Engineer: Which surface of the target does the binder cover?

Analyst: It covers a helical face of a TolC family protein from Bacteroidota, where hydrophobic side chains lie among glutamines and charged residues. The minibinder meets it with its first and third helices. All structures and outcomes here are computed, so better and worse refer to predictions, not measured affinities.

Engineer: The target sequence is: MFPAQFPETRQLYPTGMFNASFQWNIPLGRLFFGGDLKEFDSQIKMQEIKSEQLHAQINEEIASARQQLLIGKEQIQLAKEALKLTGEVLNQSIERQKLGTARPFEIFQAQQMYLQGQMDFLDAVATFNKAQFALKVAKGERL

The starting binder is: MSEKIIEDEKKRVKRLLEELYANAEEYGDDETASKIEEALRELEKVKNIDELFDVLDEIVDIVISSLD

Computed backbone of the complex, before any changes:
């Protein structure tokens, strides 16, 4: 099973702290890396405690969140197309029922496919929203 | 038509709607959150598959609009 609980619970779900600055404006996992890797160049010889390791960790978390957003967007699109198809099948089955040519099991099958299509689409969106939250956490840690 | 099957599906839908509600609240989208909350109340009244589809169709439309 994937995370038994969010490993960063102390960071992710504290109290209805909804950050209004987090909006739909970055739904595709765009990352705001300011000048980032060049800050570690040789001009800064003093190695700060964990500074270099922390930046690498943040960058990896951001890359992972970006990958999940790309996957999630694709899954939403596929689920949306599948939902449309199951809806068309259900409509055709209903029209055949009105004409008296539909078998009873046909209607039941079409209904189950449509229900599953709706559930799969909503689940894909929920999964995408989790990826957006992971990106928000990664960007917040970057400060 | 089985009441148990409809109730099992309603429980699954309710769980998804509650997750979507939390997401809308998190993003500050109060209008979407309000529409989902209303859909949750309508879900409790659902007795058959046709009513379930009506609720789900509305939710899908709400979600599609919020993604754009």
């Amino acid at each position: 099973m994937f995370p038994a609980q969010f490993p960063e619970t102390r960071q992710l779900y504290p109290t209805g702290m909804f950050n209004a600055s987090f909006q739909w404006n970055i739904p595709l996992g765009r990352l705001f890396f300011g000048g980032d890797l060049k800050e570690f160049d040789s001009q800064i010889k003093m190695q700060e405690i964990k500074s270099e390791q922390l930046h690498a960790q943040i960058n990896e978390e951001i890359a992972s969140a970006r990958q999940q957003l790309l996957i999630g967007k694709e899954q939403i699109q596929l689920a949306k197309e599948a939902l449309k198809l199951t809806g068309e099948v259900l409509n055709q089955s209903i029209e055949r029922q009105k004409l008296g040519t539909a078998r009873p099991f046909e209607i039941f099958q079409a209904q189950q496919m449509y229900l599953q299509g709706q559930m799969d689409f909503l689940d894909a969106v929920a999964t995408f929203n989790k990826a957006q939250f992971a990106l928000k956490v990664a960007k917040g840690e970057r400060l | 038509m089985s009441e148990k099957i409809i109730e099992d599906e309603k429980k699954r839908v309710k769980r998804l709607l509650e997750e979507l509600y939390a997401n809308a609240e998190e993003y500050g989208d109060d209008e979407t959150a309000s529409k989902i909350e209303e859909a949750l109340r309508e879900l409790e009244k659902v007795k058959n598959i046709d009513e379930l589809f009506d609720v789900l169709d509305e939710i899908v439309d709400i979600v599609i609009s919020s993604l754009d």

That is our working design. What happens with binder Glu26 to Val?

Analyst: The modelled interface is about as good as before, so the swap is not kept. Glu26, in the first helix, rests against target Phe133, while valine finds no steady partner. That contact appears dispensable.

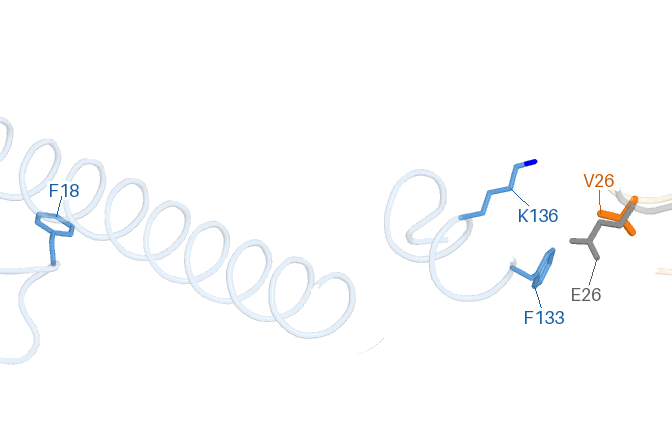
Binder Glu26 to Val, with the old side chain gray, the new one orange, and target Phe18, Phe133 and Lys136 blue. Each close-up shows one of several predicted models, with close polar atoms joined by dashes; some don't hold up in repeat predictions, and the text doesn't count them.

Engineer: What about Glu26 to Asp, Leu52 to Phe and Phe53 to Tyr together?

Analyst: The calculation has no preference, and the working design stays. In the third helix, Tyr53 trades packing against target Tyr114 for a hydrogen bond to target Gln112. Asp26 and Phe52 only graze the target, and the binder shifts, with gains and losses that may cancel.

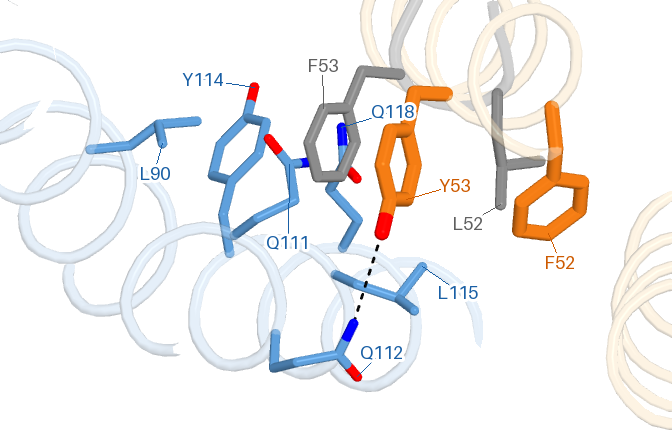
Binder Phe53 to Tyr and Leu52 to Phe, with target Gln111, Gln112, Tyr114 and Leu115.

Engineer: And Val13 to Phe, Leu20 to Gln and Tyr27 to Ile?

Analyst: That step is a large predicted loss. Phe13 reaches more of the target, but Gln20 leaves target Leu122, and Ile27 exchanges target Phe22 and a hydrogen bond to Gln132 for Phe133. The binder also shifts, and none of these first-helix swaps can be blamed alone.

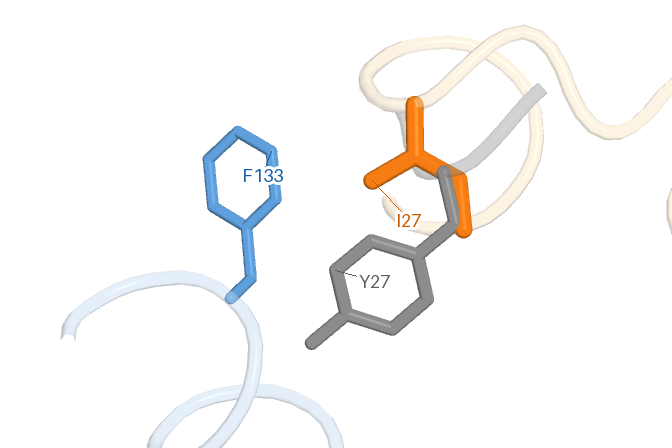
Binder Tyr27 to Ile beside target Phe133, with the old binder laid onto the new pose.

Engineer: How does Leu56 to Thr fare?

Analyst: The modelled interface improves, and this becomes the working design. Leucine, in the third helix, simply lies against target Gln118, whereas threonine hydrogen-bonds to it. A smaller, polar side chain plausibly suits that amide better.

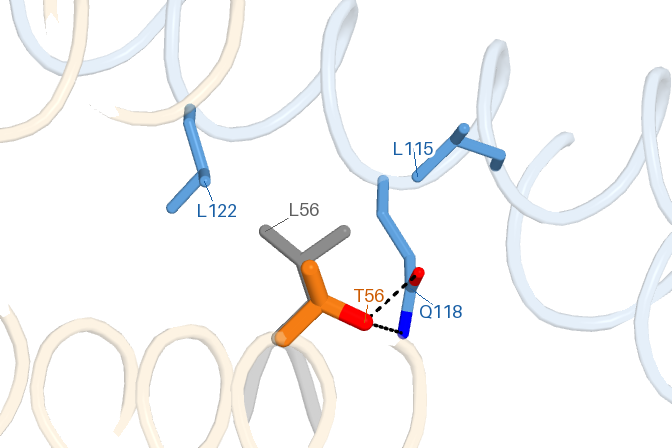
Binder Leu56 to Thr, with target Leu115, Gln118 and Leu122.

Engineer: With Thr56 in place, what does Ile49 to Arg do?

Analyst: Predicted binding is about level, so Ile49 stays. Isoleucine touches target Gln111, while the longer arginine hydrogen-bonds to it and reaches target Phe108. The added contacts bring no evident benefit.

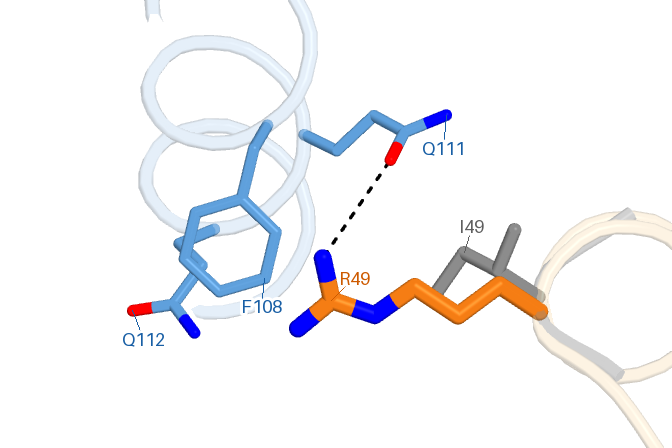
Binder Ile49 to Arg, with target Phe108, Gln111 and Gln112.

Engineer: What of Arg12 to Glu, Tyr27 to Phe and Asp57 to Ile?

Analyst: The calculation strongly disfavors them and cannot place the binder reliably. Beforehand, Arg12 lies against target Met119, Tyr27 only brushes the surface, and Asp57 hydrogen-bonds to target Tyr114 and Gln118. An isoleucine side chain cannot make those bonds, which is one possible cause.

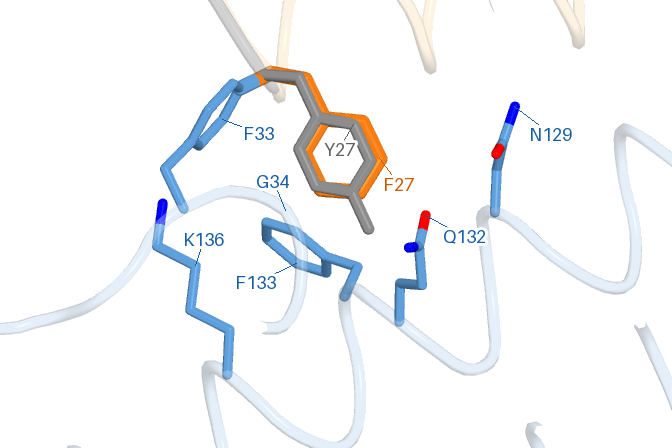
Binder Tyr27 to Phe, with target Asn129, Gln132, Phe133 and Lys136.

Engineer: And Glu9 to Arg, Glu26 to Arg and Ile49 to Lys?

Analyst: This is expected to be a much weaker binder. Arg9 still meets target Leu115, Arg26 settles against target Phe133, and Lys49 hydrogen-bonds to target Gln111, while binder Thr56 loses its hydrogen bond. These contacts hardly explain so large a drop, though the added positive charge might contribute.

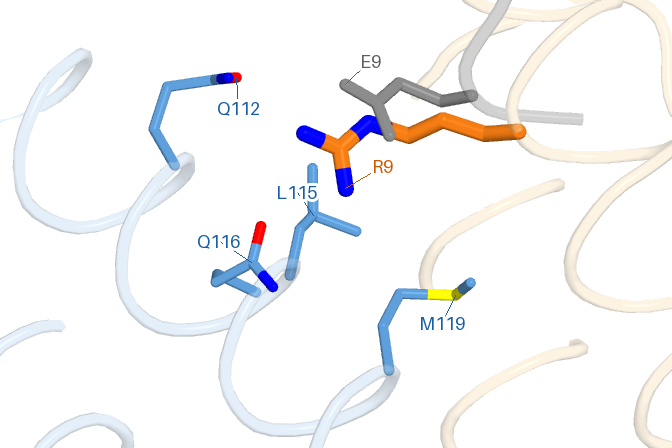
Binder Glu9 to Arg, with target Gln112, Leu115, Gln116 and Met119.

Engineer: What does Leu67 to Met give?

Analyst: It gives neither a predicted gain nor a loss, so leucine remains. At the end of the third helix, Leu67 sits against target Val125, while methionine only skims that residue, Ile76 and Phe121. Close packing here seems optional.

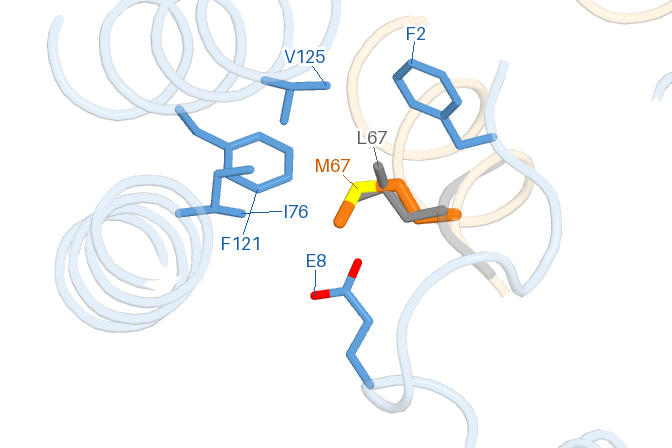
Binder Leu67 to Met near target Ile76, Phe121 and Val125, with the old binder laid onto the new pose.

Engineer: How about Met1 to Asp, Leu16 to Trp and Leu20 to Tyr?

Analyst: The modelled interface holds steady, and none is carried forward. Asp1 gives up target Phe108. Trp16 leaves target Met119 but hydrogen-bonds to Asp123 and the backbone of Leu122, while Tyr20 moves from target Leu122 and Ala126 to Val125. The first helix apparently has room for aromatics in this combination.

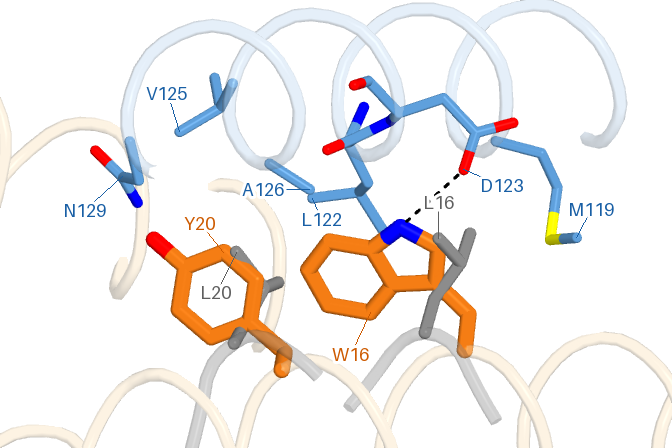
Binder Leu16 to Trp and Leu20 to Tyr, with target Met119, Leu122, Asp123 and Val125.

Engineer: And Phe53 to Ile?

Analyst: It is predicted to bind about equally well, so Phe53 stays. Isoleucine keeps target Gln111 and Tyr114, loses Leu115 and adds a backbone hydrogen bond to Gln118. As the binder shifts, its Asp50 gains a hydrogen bond to target Gln111 and its Thr56 loses one to Gln118, apparently an even exchange.

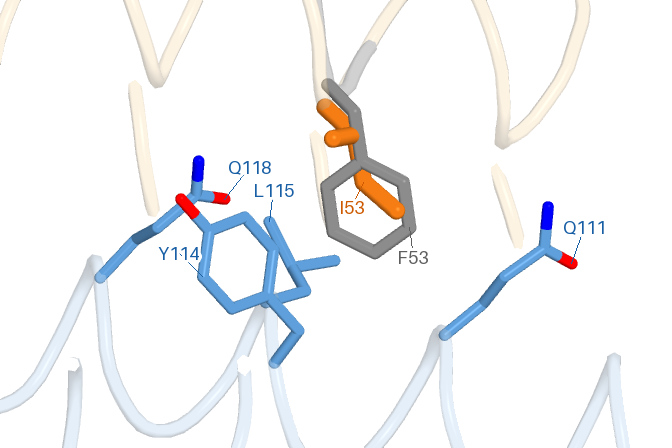
Binder Phe53 to Ile near target Gln111, Tyr114, Leu115 and Gln118, with the old binder laid onto the new pose.

Engineer: What about Phe53 to Met?

Analyst: The modelled interface deteriorates. Methionine also keeps target Gln111 and Tyr114 and loses Leu115, but it reaches Leu90 and lacks the backbone bond seen with isoleucine. Its flexible chain may fill this site less firmly than a ring or a branched side chain.

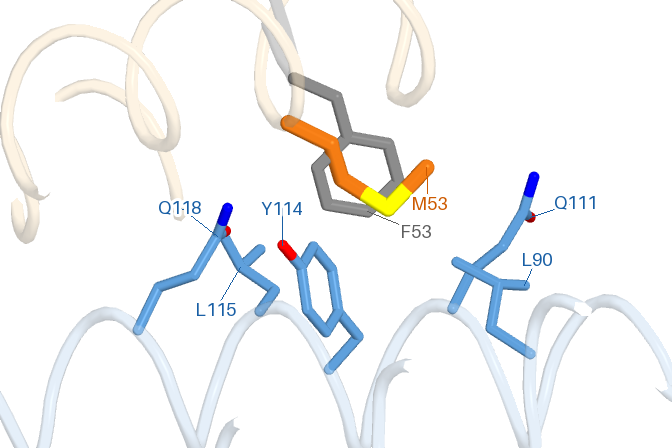
Binder Phe53 to Met, with target Leu90, Gln111, Tyr114 and Leu115.

Engineer: What follows from Asp57 to Tyr?

Analyst: A large predicted loss follows, with no dependable binding arrangement. Aspartate's compact carboxylate accepts hydrogen bonds from target Tyr114 and Gln118, and a bulky ring probably cannot reproduce that geometry. Here a single swap is responsible.

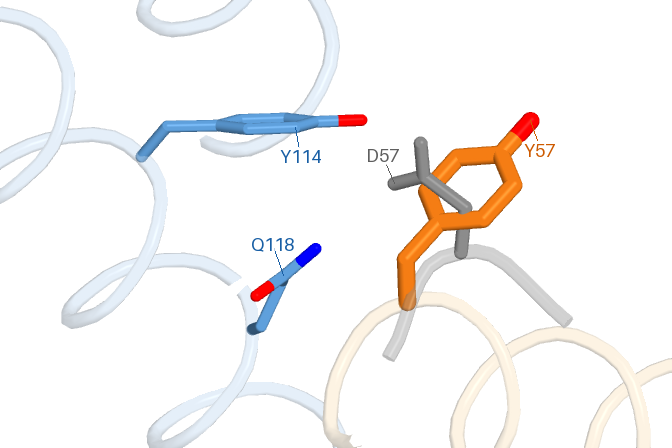
Binder Asp57 to Tyr, with target Tyr114 and Gln118.

Engineer: And Leu20 to Ile?

Analyst: The calculation rates it much the same, and Leu20 stays. Isoleucine keeps target Ala126 and trades Leu122 for Val125, so one hydrophobic contact seems to replace another.

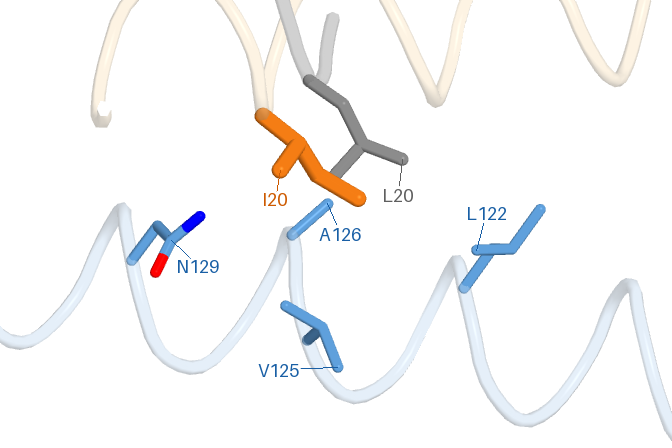
Binder Leu20 to Ile, with target Leu122, Val125 and Ala126.

Engineer: How do Arg12 to Leu, Leu20 to Tyr and Asp57 to His fare?

Analyst: The design is predicted to bind far worse, and its placement is too uncertain to describe new contacts. The old residues engage target Met119, the Leu122 and Ala126 patch, and the Tyr114 and Gln118 pair, respectively. Tyr20 is tolerated in an earlier combination, so losing Asp57 is the likelier cause, though this step does not isolate it.

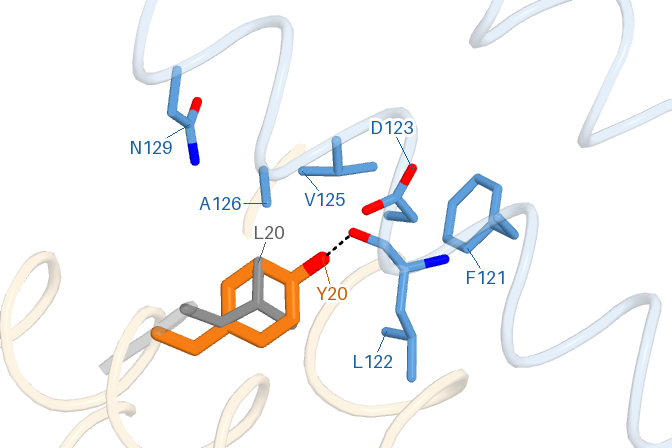
Binder Leu20 to Tyr, with target Leu122, Val125, Ala126 and Asn129.

Engineer: What about Leu16 to Val, Glu26 to Lys and Phe53 to Trp?

Analyst: The modelled interface deteriorates sharply. Val16 trades target Asp123 for Leu122, and Lys26 leans on target Phe133. Trp53 loses target Tyr114 and Leu115 and, like methionine, reaches Leu90. It may be too large for the site, but the other swaps could share the blame.

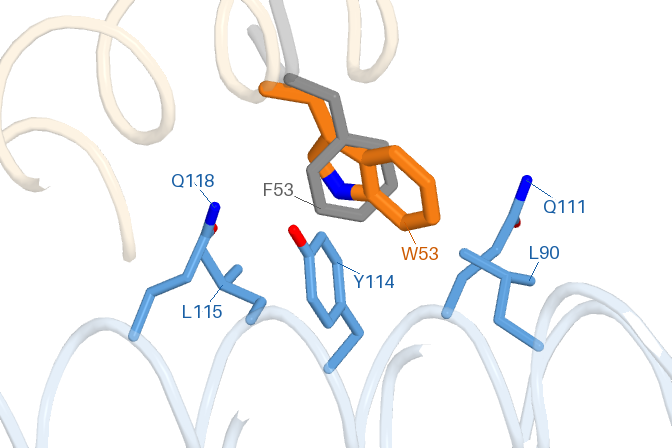
Binder Phe53 to Trp, with target Leu90, Gln111, Tyr114 and Leu115.

Engineer: And Leu17 to Ala, Phe53 to Ile and Asp68 to Gln?

Analyst: The calculation favors this step, and all three enter the working design. Ile53 again gives up target Leu115 and makes the backbone bond to Gln118, while binder Asp50 bonds to target Gln111 and binder Thr56 loses its hydrogen bond. Since Ile53 alone is neutral, the gain seems to need one or both companions. Neither position steadily touches the target before or after, so the contacts leave it unexplained.

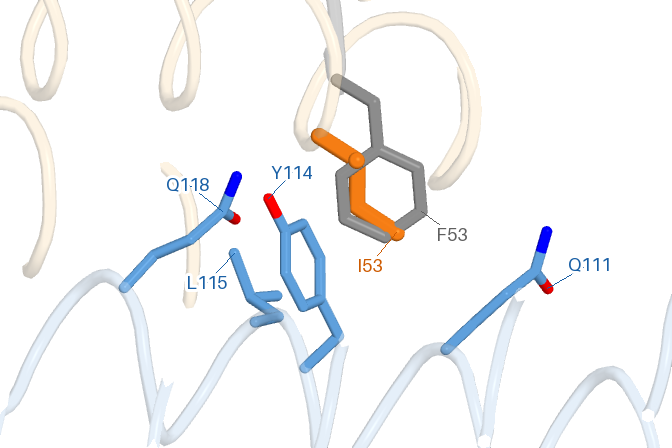
Binder Phe53 to Ile, with target Gln111, Tyr114, Leu115 and Gln118.

Engineer: Which design comes out best overall?

Analyst: The one carrying Leu17 to Ala, Phe53 to Ile, Leu56 to Thr and Asp68 to Gln. Its interface is confidently modelled, and it is predicted to bind better than the start.

Its sequence is: MSEKIIEDEKKRVKRLAEELYANAEEYGDDETASKIEEALRELEKVKNIDELIDVTDEIVDIVISSLQ

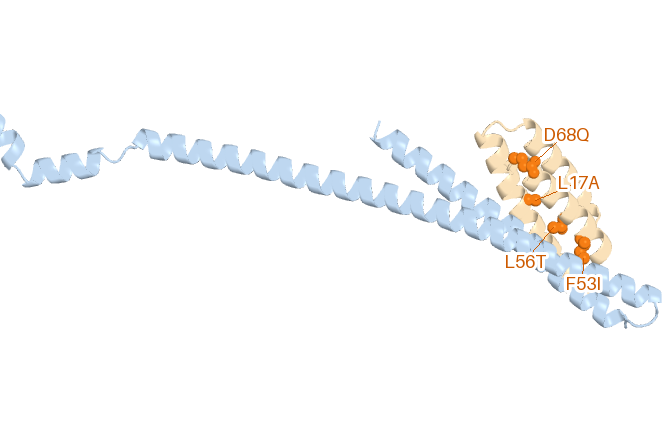
The whole final complex, with the target pale blue, the binder pale orange and side chains that differ from the start as orange spheres.

Engineer: So what does this target want from a binder?

Analyst: The predictions most clearly favor binder Asp57, hydrogen-bonded to target Tyr114 and Gln118. Beside it they prefer threonine to leucine at 56, perhaps for its size, since its hydrogen bond is absent from the best design. Position 53 suits phenylalanine or isoleucine against target Gln111 and Tyr114.

Binder Val13, Leu16, Leu20, Ile59, Val60, Val63 and Ile64 cover the hydrophobic strip of target Met119, Phe121, Leu122, Val125 and Ala126, and binder Glu19 forms a salt bridge with target Lys130, although most of these positions go untested. Binder positions 20, 26, 49 and 67 each tolerate a single swap without benefit.

The predictions argue against replacing Asp57 or putting methionine at 53. Less certainly, because the swaps come in groups, they also disfavor tryptophan at 53, glutamine at 20 and several added positive charges at once.